The target is the RlpA-like protein double-psi beta-barrel domain-containing protein from Tieghemiomyces parasiticus.

Target sequence: MTSILTPPIVAATKTVPAFRQEDHVMVGSCNIRCEPGSLWISLGSAEMQNPPNPNSNPKCGKLATVTFDGGPPLNLTITDTCDDCGHNGYAVAVSGAAAKALGPKFMALDRPDITYSINS

Starting minibinder sequence: MIKIRALNELKTLEEKKEYLKEVEKEFEKLKKELKVSESVLNNREFFQKVKSEFGYPIYNGYAGDNPIAVLIALYNMKGALKQLIKEDEQ

In silico complex, binder last:
């Protein structure tokens, strides 16, 4: 039995409730236009930590890696802030396309927990 | 008359520079018409009041008919464009 060295964790993971958004065109706090079918995530205000100009948040356009129910990871573009998602400012919203990609079990639940980390 | 565009609709450095000129021109025009100083736009209490009354300008339709929301959107876009241009030139 060999010891398995895990790589250093670059970013912490969080398990939070996720809302599903409708799959339509939108422009969020990052001022990034998202077309229907795109894979985006709206992070809670506590995670986003918006500067006075939210368009300039360094998280804008970066990827968050999301998993649901132990399934395969899904990369979502950070484009928006959810001020009212709850969970002490850490609950998230995912695009309709992202919700469909997370699968039918995710789609069947109201506000399922997901686990995310932010890629640097 | 300026067409409001999202930042990722601007593909090249030249497009960003040209749009910044348009944004700055419209921002100054509207700022003068509304008699709002630039220092007020950075004020946290002013921002919270606008957010509570009209919604988060960029998040909830900054391109609507409310001129204060439009002014804030132009201000934020101006700052973000300058940063993106600076990054492109590095």
């Amino acid at each position: 039995m060999t010891s398995i060295l895990t790589p250093p964790i670059v970013a912490a993971t969080k398990t939070v409730p996720a809302f599903r958004q409708e799959d339509h065109v939108m422009v969020g706090s990052c001022n990034i236009r998202c077309e229907p079918g795109s894979l985006w995530i709206s992070l809670g205000s506590a995670e986003m930590q918006n500067p006075p100009n939210p368009n300039s948040n360094p998280k804008c356009g970066k990827l968050a890696t999301v998993t649901f129910d132990g399934g395969p990871p899904l990369n979502l573009t950070i484009t928006d802030t959810c001020d009212d998602c709850g969970h002490n400012g850490y609950a998230v919203a995912v695009s309709g396309a992202a919700a469909k990609a997370l699968g039918p079990k995710f789609m069947a639940l109201d506000r399922p927990d997901i686990t995310y980390s932010i890629n640097s | 008359m300026i067409k409001i565009r999202a930042l990722n609709e601007l593909k090249t450095l030249e497009e960003k520079k040209e749009y910044l000129k348009e944004v700055e021109k419209e921002f100054e025009k509207l700022k003068k018409e509304l008699k709002v100083s630039e220092s007020v736009l950075n004020n946290r209490e002013f921002f919270q009041k606008v957010k509570s009354e009209f919604g988060y300008p960029i998040y909830n339709g900054y391109a609507g008919d409310n001129p204060i929301a439009v002014l804030i959107a132009l201000y934020n876009m101006k700052g973000a464009l300058k940063q993106l241009i600076k990054e492109d030139e590095q």

All structures and outcomes here are computed predictions, and none has been confirmed by experiment.

What does Ile58→Asp do to a binder loop residue that rests against the target's Asn31?

Prediction: The edit is expected to hurt badly. No reliable binding pose emerges, perhaps because a charged carboxylate is costly to bury where a hydrophobic side chain sat. The starting design remains the baseline.

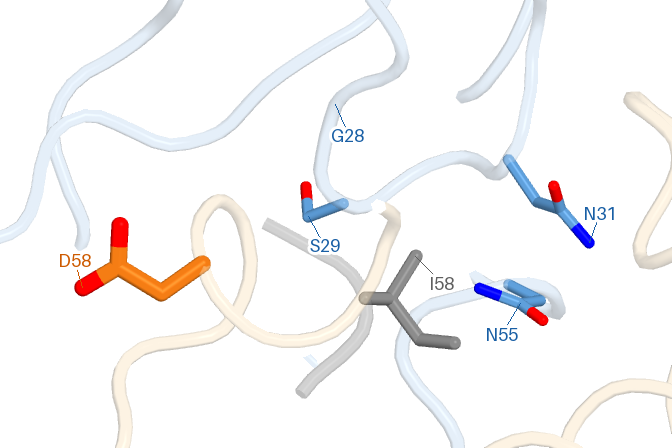
Ile58→Asp laid onto the baseline pose, with the old side chain gray, the new one orange, and target residues Gly28, Ser29, Asn31 and Asn55 blue. Throughout, dashed lines are the polar contacts of just the one model drawn; the discussion ignores those that don't recur across predictions.

Next door, the binder's Tyr59 only grazes target Val27, Gly28, Ser29, Asp80 and Thr81. How does Tyr59→Lys fare?

Prediction: It is predicted to be deleterious and is dropped. Lys59 forms a salt bridge with target Asp80, and binder Asn60 gains a backbone hydrogen bond with target Val27. These gains may not repay the cost of taking lysine partly out of water.

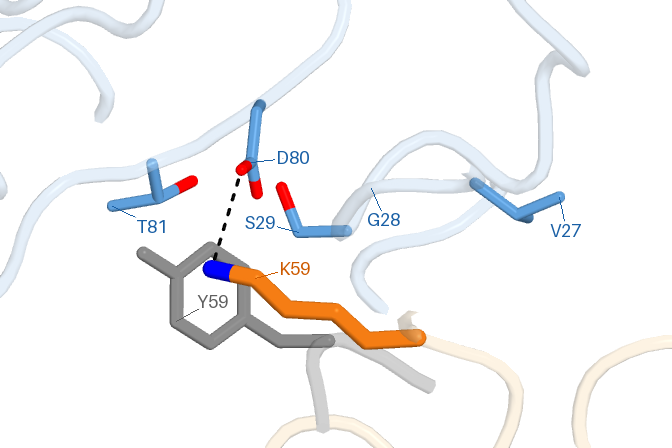
Tyr59→Lys with target Val27, Gly28, Ser29, Asp80 and Thr81.

What about Arg5→Leu, at a binder loop position that just brushes target Asn31?

Prediction: This edit is expected to help, and the variant becomes the baseline. Leu5 is just as peripheral, but binder Ala6 now meets target Val27 and binder Tyr56 meets target Asn50, while binder Lys51 loses its salt bridge to target Asp83. The benefit may be indirect, through how the loop settles.

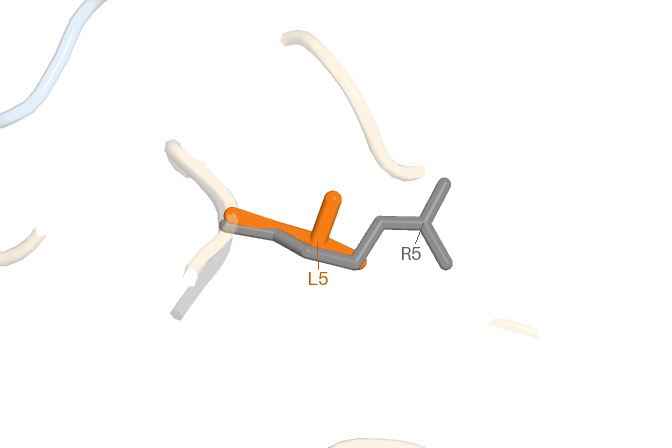
Arg5→Leu, with no target residue close enough to draw.

In that loop, Leu7 lies against target Asn31, sharing a backbone hydrogen bond, and Glu9 touches target Arg33. Phe47, in binder helix 3, covers target Pro52 and Pro54. What happens with Leu7→Glu, Glu9→Asn and Phe47→Leu together?

Prediction: The trio is predicted to be strongly deleterious and is discarded, with no dependable complex to inspect. Lost hydrophobic contact or lost charge pairing could be responsible, but no single edit can be blamed.

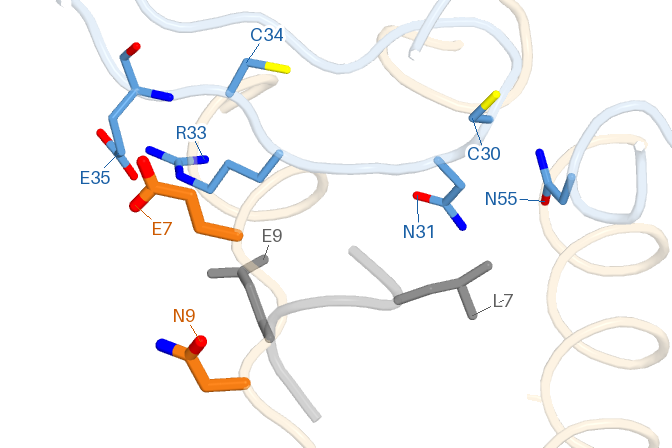
Leu7→Glu and Glu9→Asn laid onto the baseline pose, near target Asn31, Arg33 and Glu35.

The baseline's Ile58 now only skims target Val27 and Gly28. What does Ile58→Leu change?

Prediction: The swap is predicted to be neutral, so the baseline stands. Leu58 sits against target Val27, Gly28 and Asn31, and binder Lys51 again pairs with target Asp83. The site seems to accept either hydrophobic shape, though not aspartate.

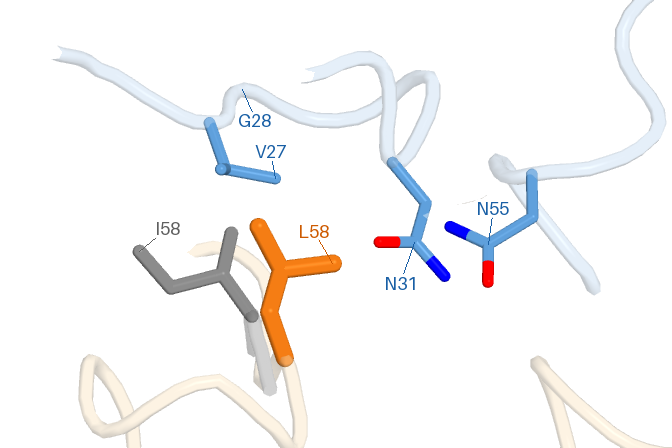
Ile58→Leu with target Val27, Gly28, Asn31 and Asn55.

Binder loop residue Ala6 nestles against target Val27, Ile32 and Arg33. What is the effect of Ala6→Val?

Prediction: Valine is expected to hurt severely, and alanine stays. The binder can no longer be placed with confidence, which suggests too little room for a branched side chain.

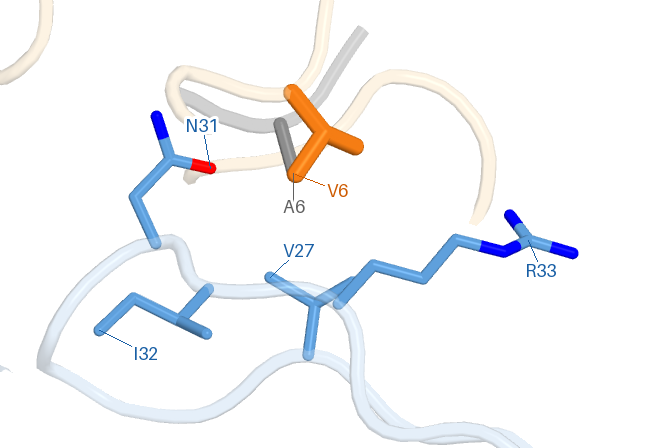
Ala6→Val with target Val27, Asn31, Ile32 and Arg33.

How does Leu7→Gln play out alone, where the binder's leucine leans on target Asn31 and bonds to its backbone?

Prediction: This variant is predicted to be highly deleterious and is set aside. It has no convincing pose. Glutamine could make the same backbone bond, so leucine's nonpolar side chain probably helps hold the loop in place.

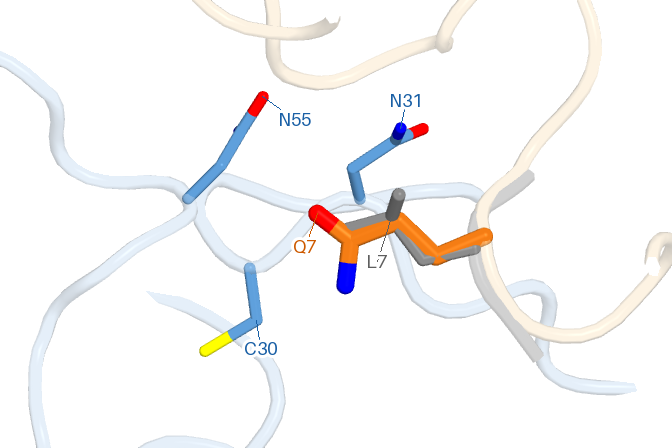
Leu7→Gln with target Cys30, Asn31 and Asn55.

What if Ala6→Ser, Tyr56→Glu and Asn76→Tyr come together? Binder Ala6 touches target Val27, Ile32 and Arg33. Binder loop residue Tyr56 spans target Ser29, Asn50, Pro54, Thr81 and Asp83, hydrogen bonding to Asn50 and Asp83. Asn76, in binder helix 4, makes a backbone hydrogen bond to target Asn53.

Prediction: The combination is expected to hurt and is not kept. Ser6 hydrogen bonds to target Asn31 but leaves Val27 and Ile32, while Tyr76 keeps the backbone bond and reaches target Pro54. Glu56 holds no lasting contact, and the binder's Glu9 and Phe47 let go of target Arg33 and Pro52, respectively. Losing the Tyr56 ring is a plausible cause, though it is not isolated.

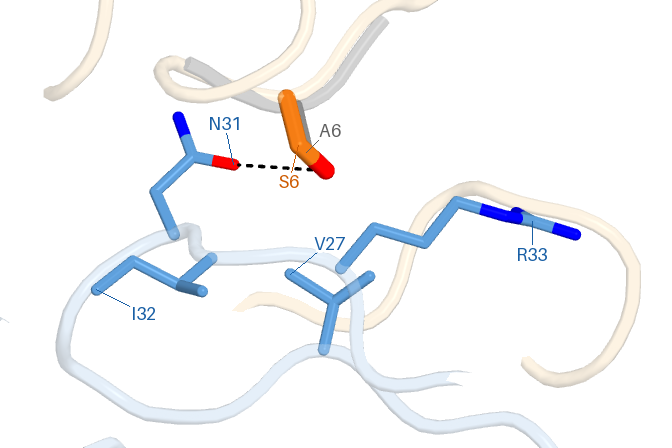
Ala6→Ser with target Val27, Asn31, Ile32 and Arg33.

Binder Glu9 lies along target Arg33, binder Asn76 meets target Asn53, and the binder's loop residue Tyr62 has no consistent target partner. What comes of Glu9→Lys, Tyr62→Leu and Asn76→Gln?

Prediction: Together they are predicted to be strongly deleterious, leaving the baseline unchanged. The pose becomes uncertain. Lysine might repel target Arg33, but the other edits could also contribute.

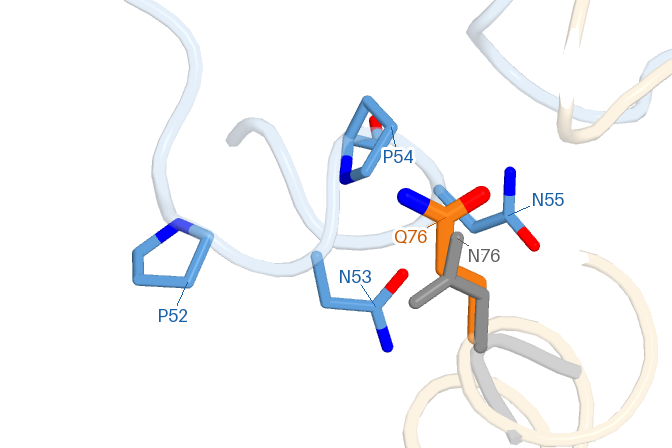
Asn76→Gln laid onto the baseline pose, beside target Pro52, Asn53, Pro54 and Asn55.

What about Asn8→Arg? This binder loop asparagine contacts target Ile32 and Arg33 and hydrogen bonds to the latter's backbone.

Prediction: Arginine is expected to hurt greatly, so Asn8 remains. No trustworthy complex results. A long, positive side chain likely forfeits the short-range hydrogen bond and sits poorly beside target Arg33.

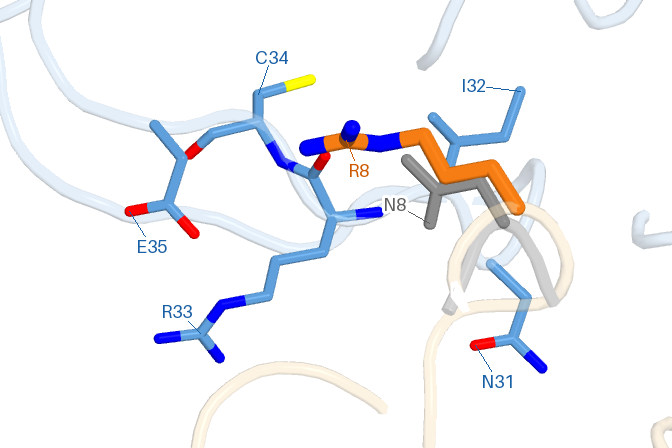
Asn8→Arg laid onto the baseline pose, near target Ile32, Arg33 and Glu35.

The baseline's Tyr59 now makes only glancing contact with target Asn31 and Asn55. Where does Tyr59→Leu lead?

Prediction: Leucine is predicted to be beneficial and joins the baseline. It has no steady target contact itself. Binder Tyr56 stops packing against target Asn50, and binder Lys51 regains its bridge to target Asp83, as it also did in the neutral variant. The contacts therefore don't explain the gain, though leucine may suit the loop's own shape better than tyrosine or lysine.

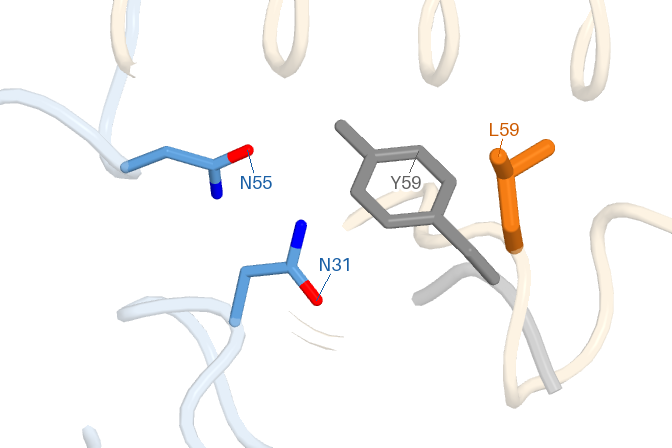
Tyr59→Leu with target Asn31 and Asn55.

In binder helix 4, Gly79 lies just within reach of target Asn53 and Ser56. What does Gly79→Thr do?

Prediction: The edit is expected to hurt, and glycine stays. Thr79 only grazes target Asn53, while binder Tyr56 gains a hydrogen bond to target Asn50. Neither accounts for the decline, but a beta-branched residue may fit this helix poorly.

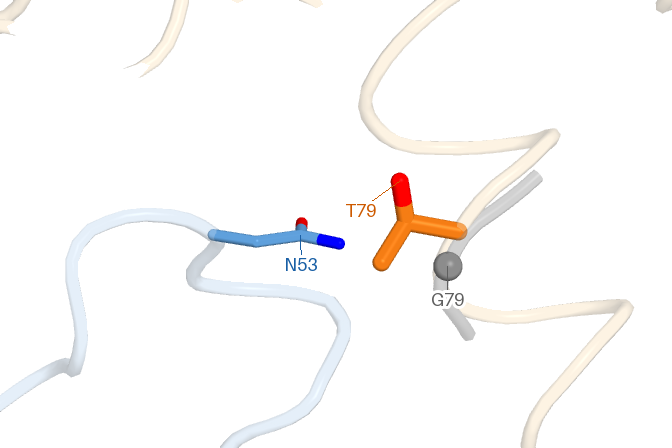
Gly79→Thr with target Asn53.

How do Ala6→Ser, Asn76→Glu and Ala80→Pro fare as a set? The binder's Ala6 currently touches target Ile32 and Arg33, while its helix 4 residues Asn76 and Ala80 meet target Asn53 and Asn55, respectively.

Prediction: The set is predicted to be severely deleterious and is dropped. The binder finds no clear placement. Proline could disrupt helix 4, though its effect can't be separated from the others.

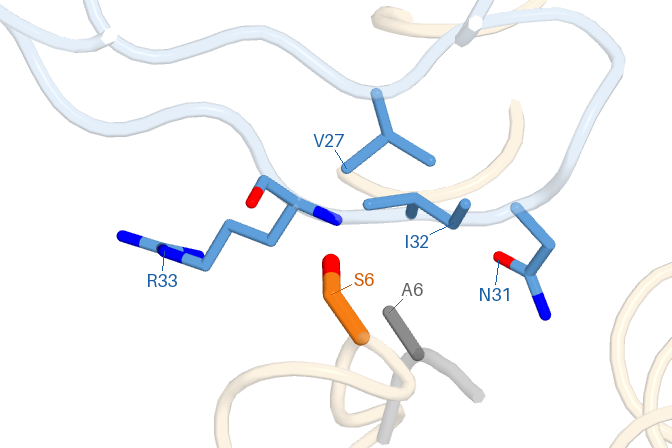
Ala6→Ser with target Val27, Asn31, Ile32 and Arg33.

What does Glu9→Arg do by itself, where the binder's glutamate lies against target Arg33?

Prediction: Reversing the charge is expected to hurt badly, and Glu9 is retained. There is no reliable pose, plausibly because an attraction to Arg33 becomes a repulsion. The variants carrying asparagine or lysine here also lacked the negative charge and fared much worse than their baselines.

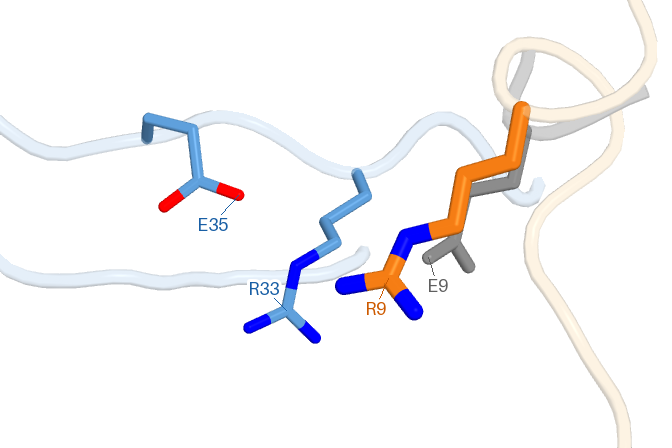
Glu9→Arg laid onto the baseline pose, beside target Arg33 and Glu35.

What happens with Lys51→Tyr, Ile58→Leu and Ala69→Pro? Lys51, in binder helix 3, pairs with target Asp83, and binder Ile58 rests on target Val27 and Asn31. Ala69, in binder helix 4, has no stable target contact.

Prediction: This variant is predicted to be beneficial and becomes the baseline. Tyr51 trades the salt bridge for a hydrogen bond to the backbone of target Pro52 and contact with Pro54. Leu58 adds target Gly28, and Pro69 stays off the interface. Aromatic rings often stack well on proline, and Ile58→Leu was neutral earlier, but the gain can't be assigned to any one edit.

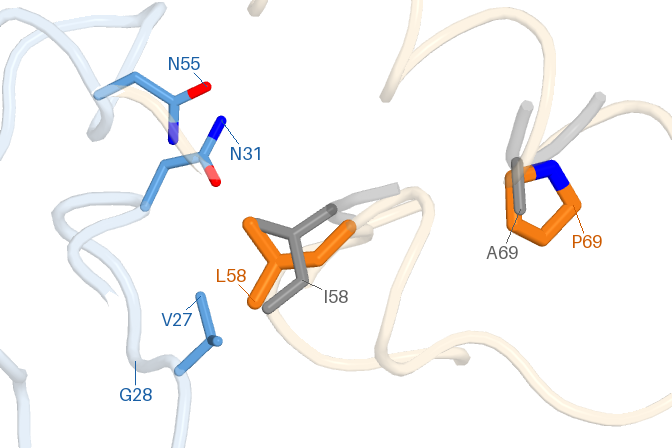
Ile58→Leu and Ala69→Pro with target Val27, Gly28, Asn31 and Asn55.

Ala80, in binder helix 4, sits against target Asn55. What follows from Ala80→Leu?

Prediction: Leucine is expected to hurt substantially and is not adopted. It still touches target Asn55, but binder Leu7 loses its packing against target Asn31. The added bulk may nudge that loop out of position.

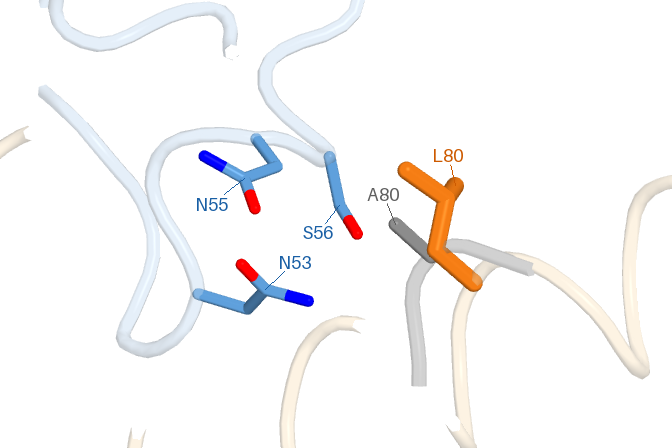
Ala80→Leu with target Asn53, Asn55 and Ser56.

The best design carries Arg5→Leu, Lys51→Tyr, Ile58→Leu, Tyr59→Leu and Ala69→Pro. It is predicted to be far better than the start, with a confidently modelled interface.

Final sequence: MIKILALNELKTLEEKKEYLKEVEKEFEKLKKELKVSESVLNNREFFQKVYSEFGYPLLNGYAGDNPIPVLIALYNMKGALKQLIKEDEQ

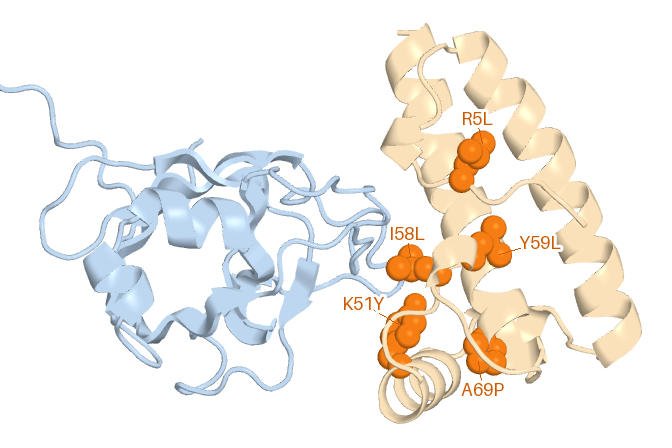
The final complex, with the target pale blue, the binder pale orange and side chains that differ from the start as orange spheres.

Against this target, the predictions favor a binder loop closely fitted to target Asn31, Ile32 and Arg33. That means a small Ala6, a hydrophobic Leu7, a short hydrogen-bonding Asn8 and an acidic Glu9. They also favor isoleucine or leucine at binder position 58, beside target Val27, and leucine at the peripheral positions 5 and 59.

Elsewhere, the favored design sets Tyr51 and Tyr56 against target Pro54, Asn76 against target Asn53 and a small Ala80 against target Asn55, although positions 51, 56 and 76 were never edited alone. The predictions argue against extra bulk at binder positions 6, 79 and 80, a polar residue at 7, positive charge at 8, 9 or 59, and negative charge at 58.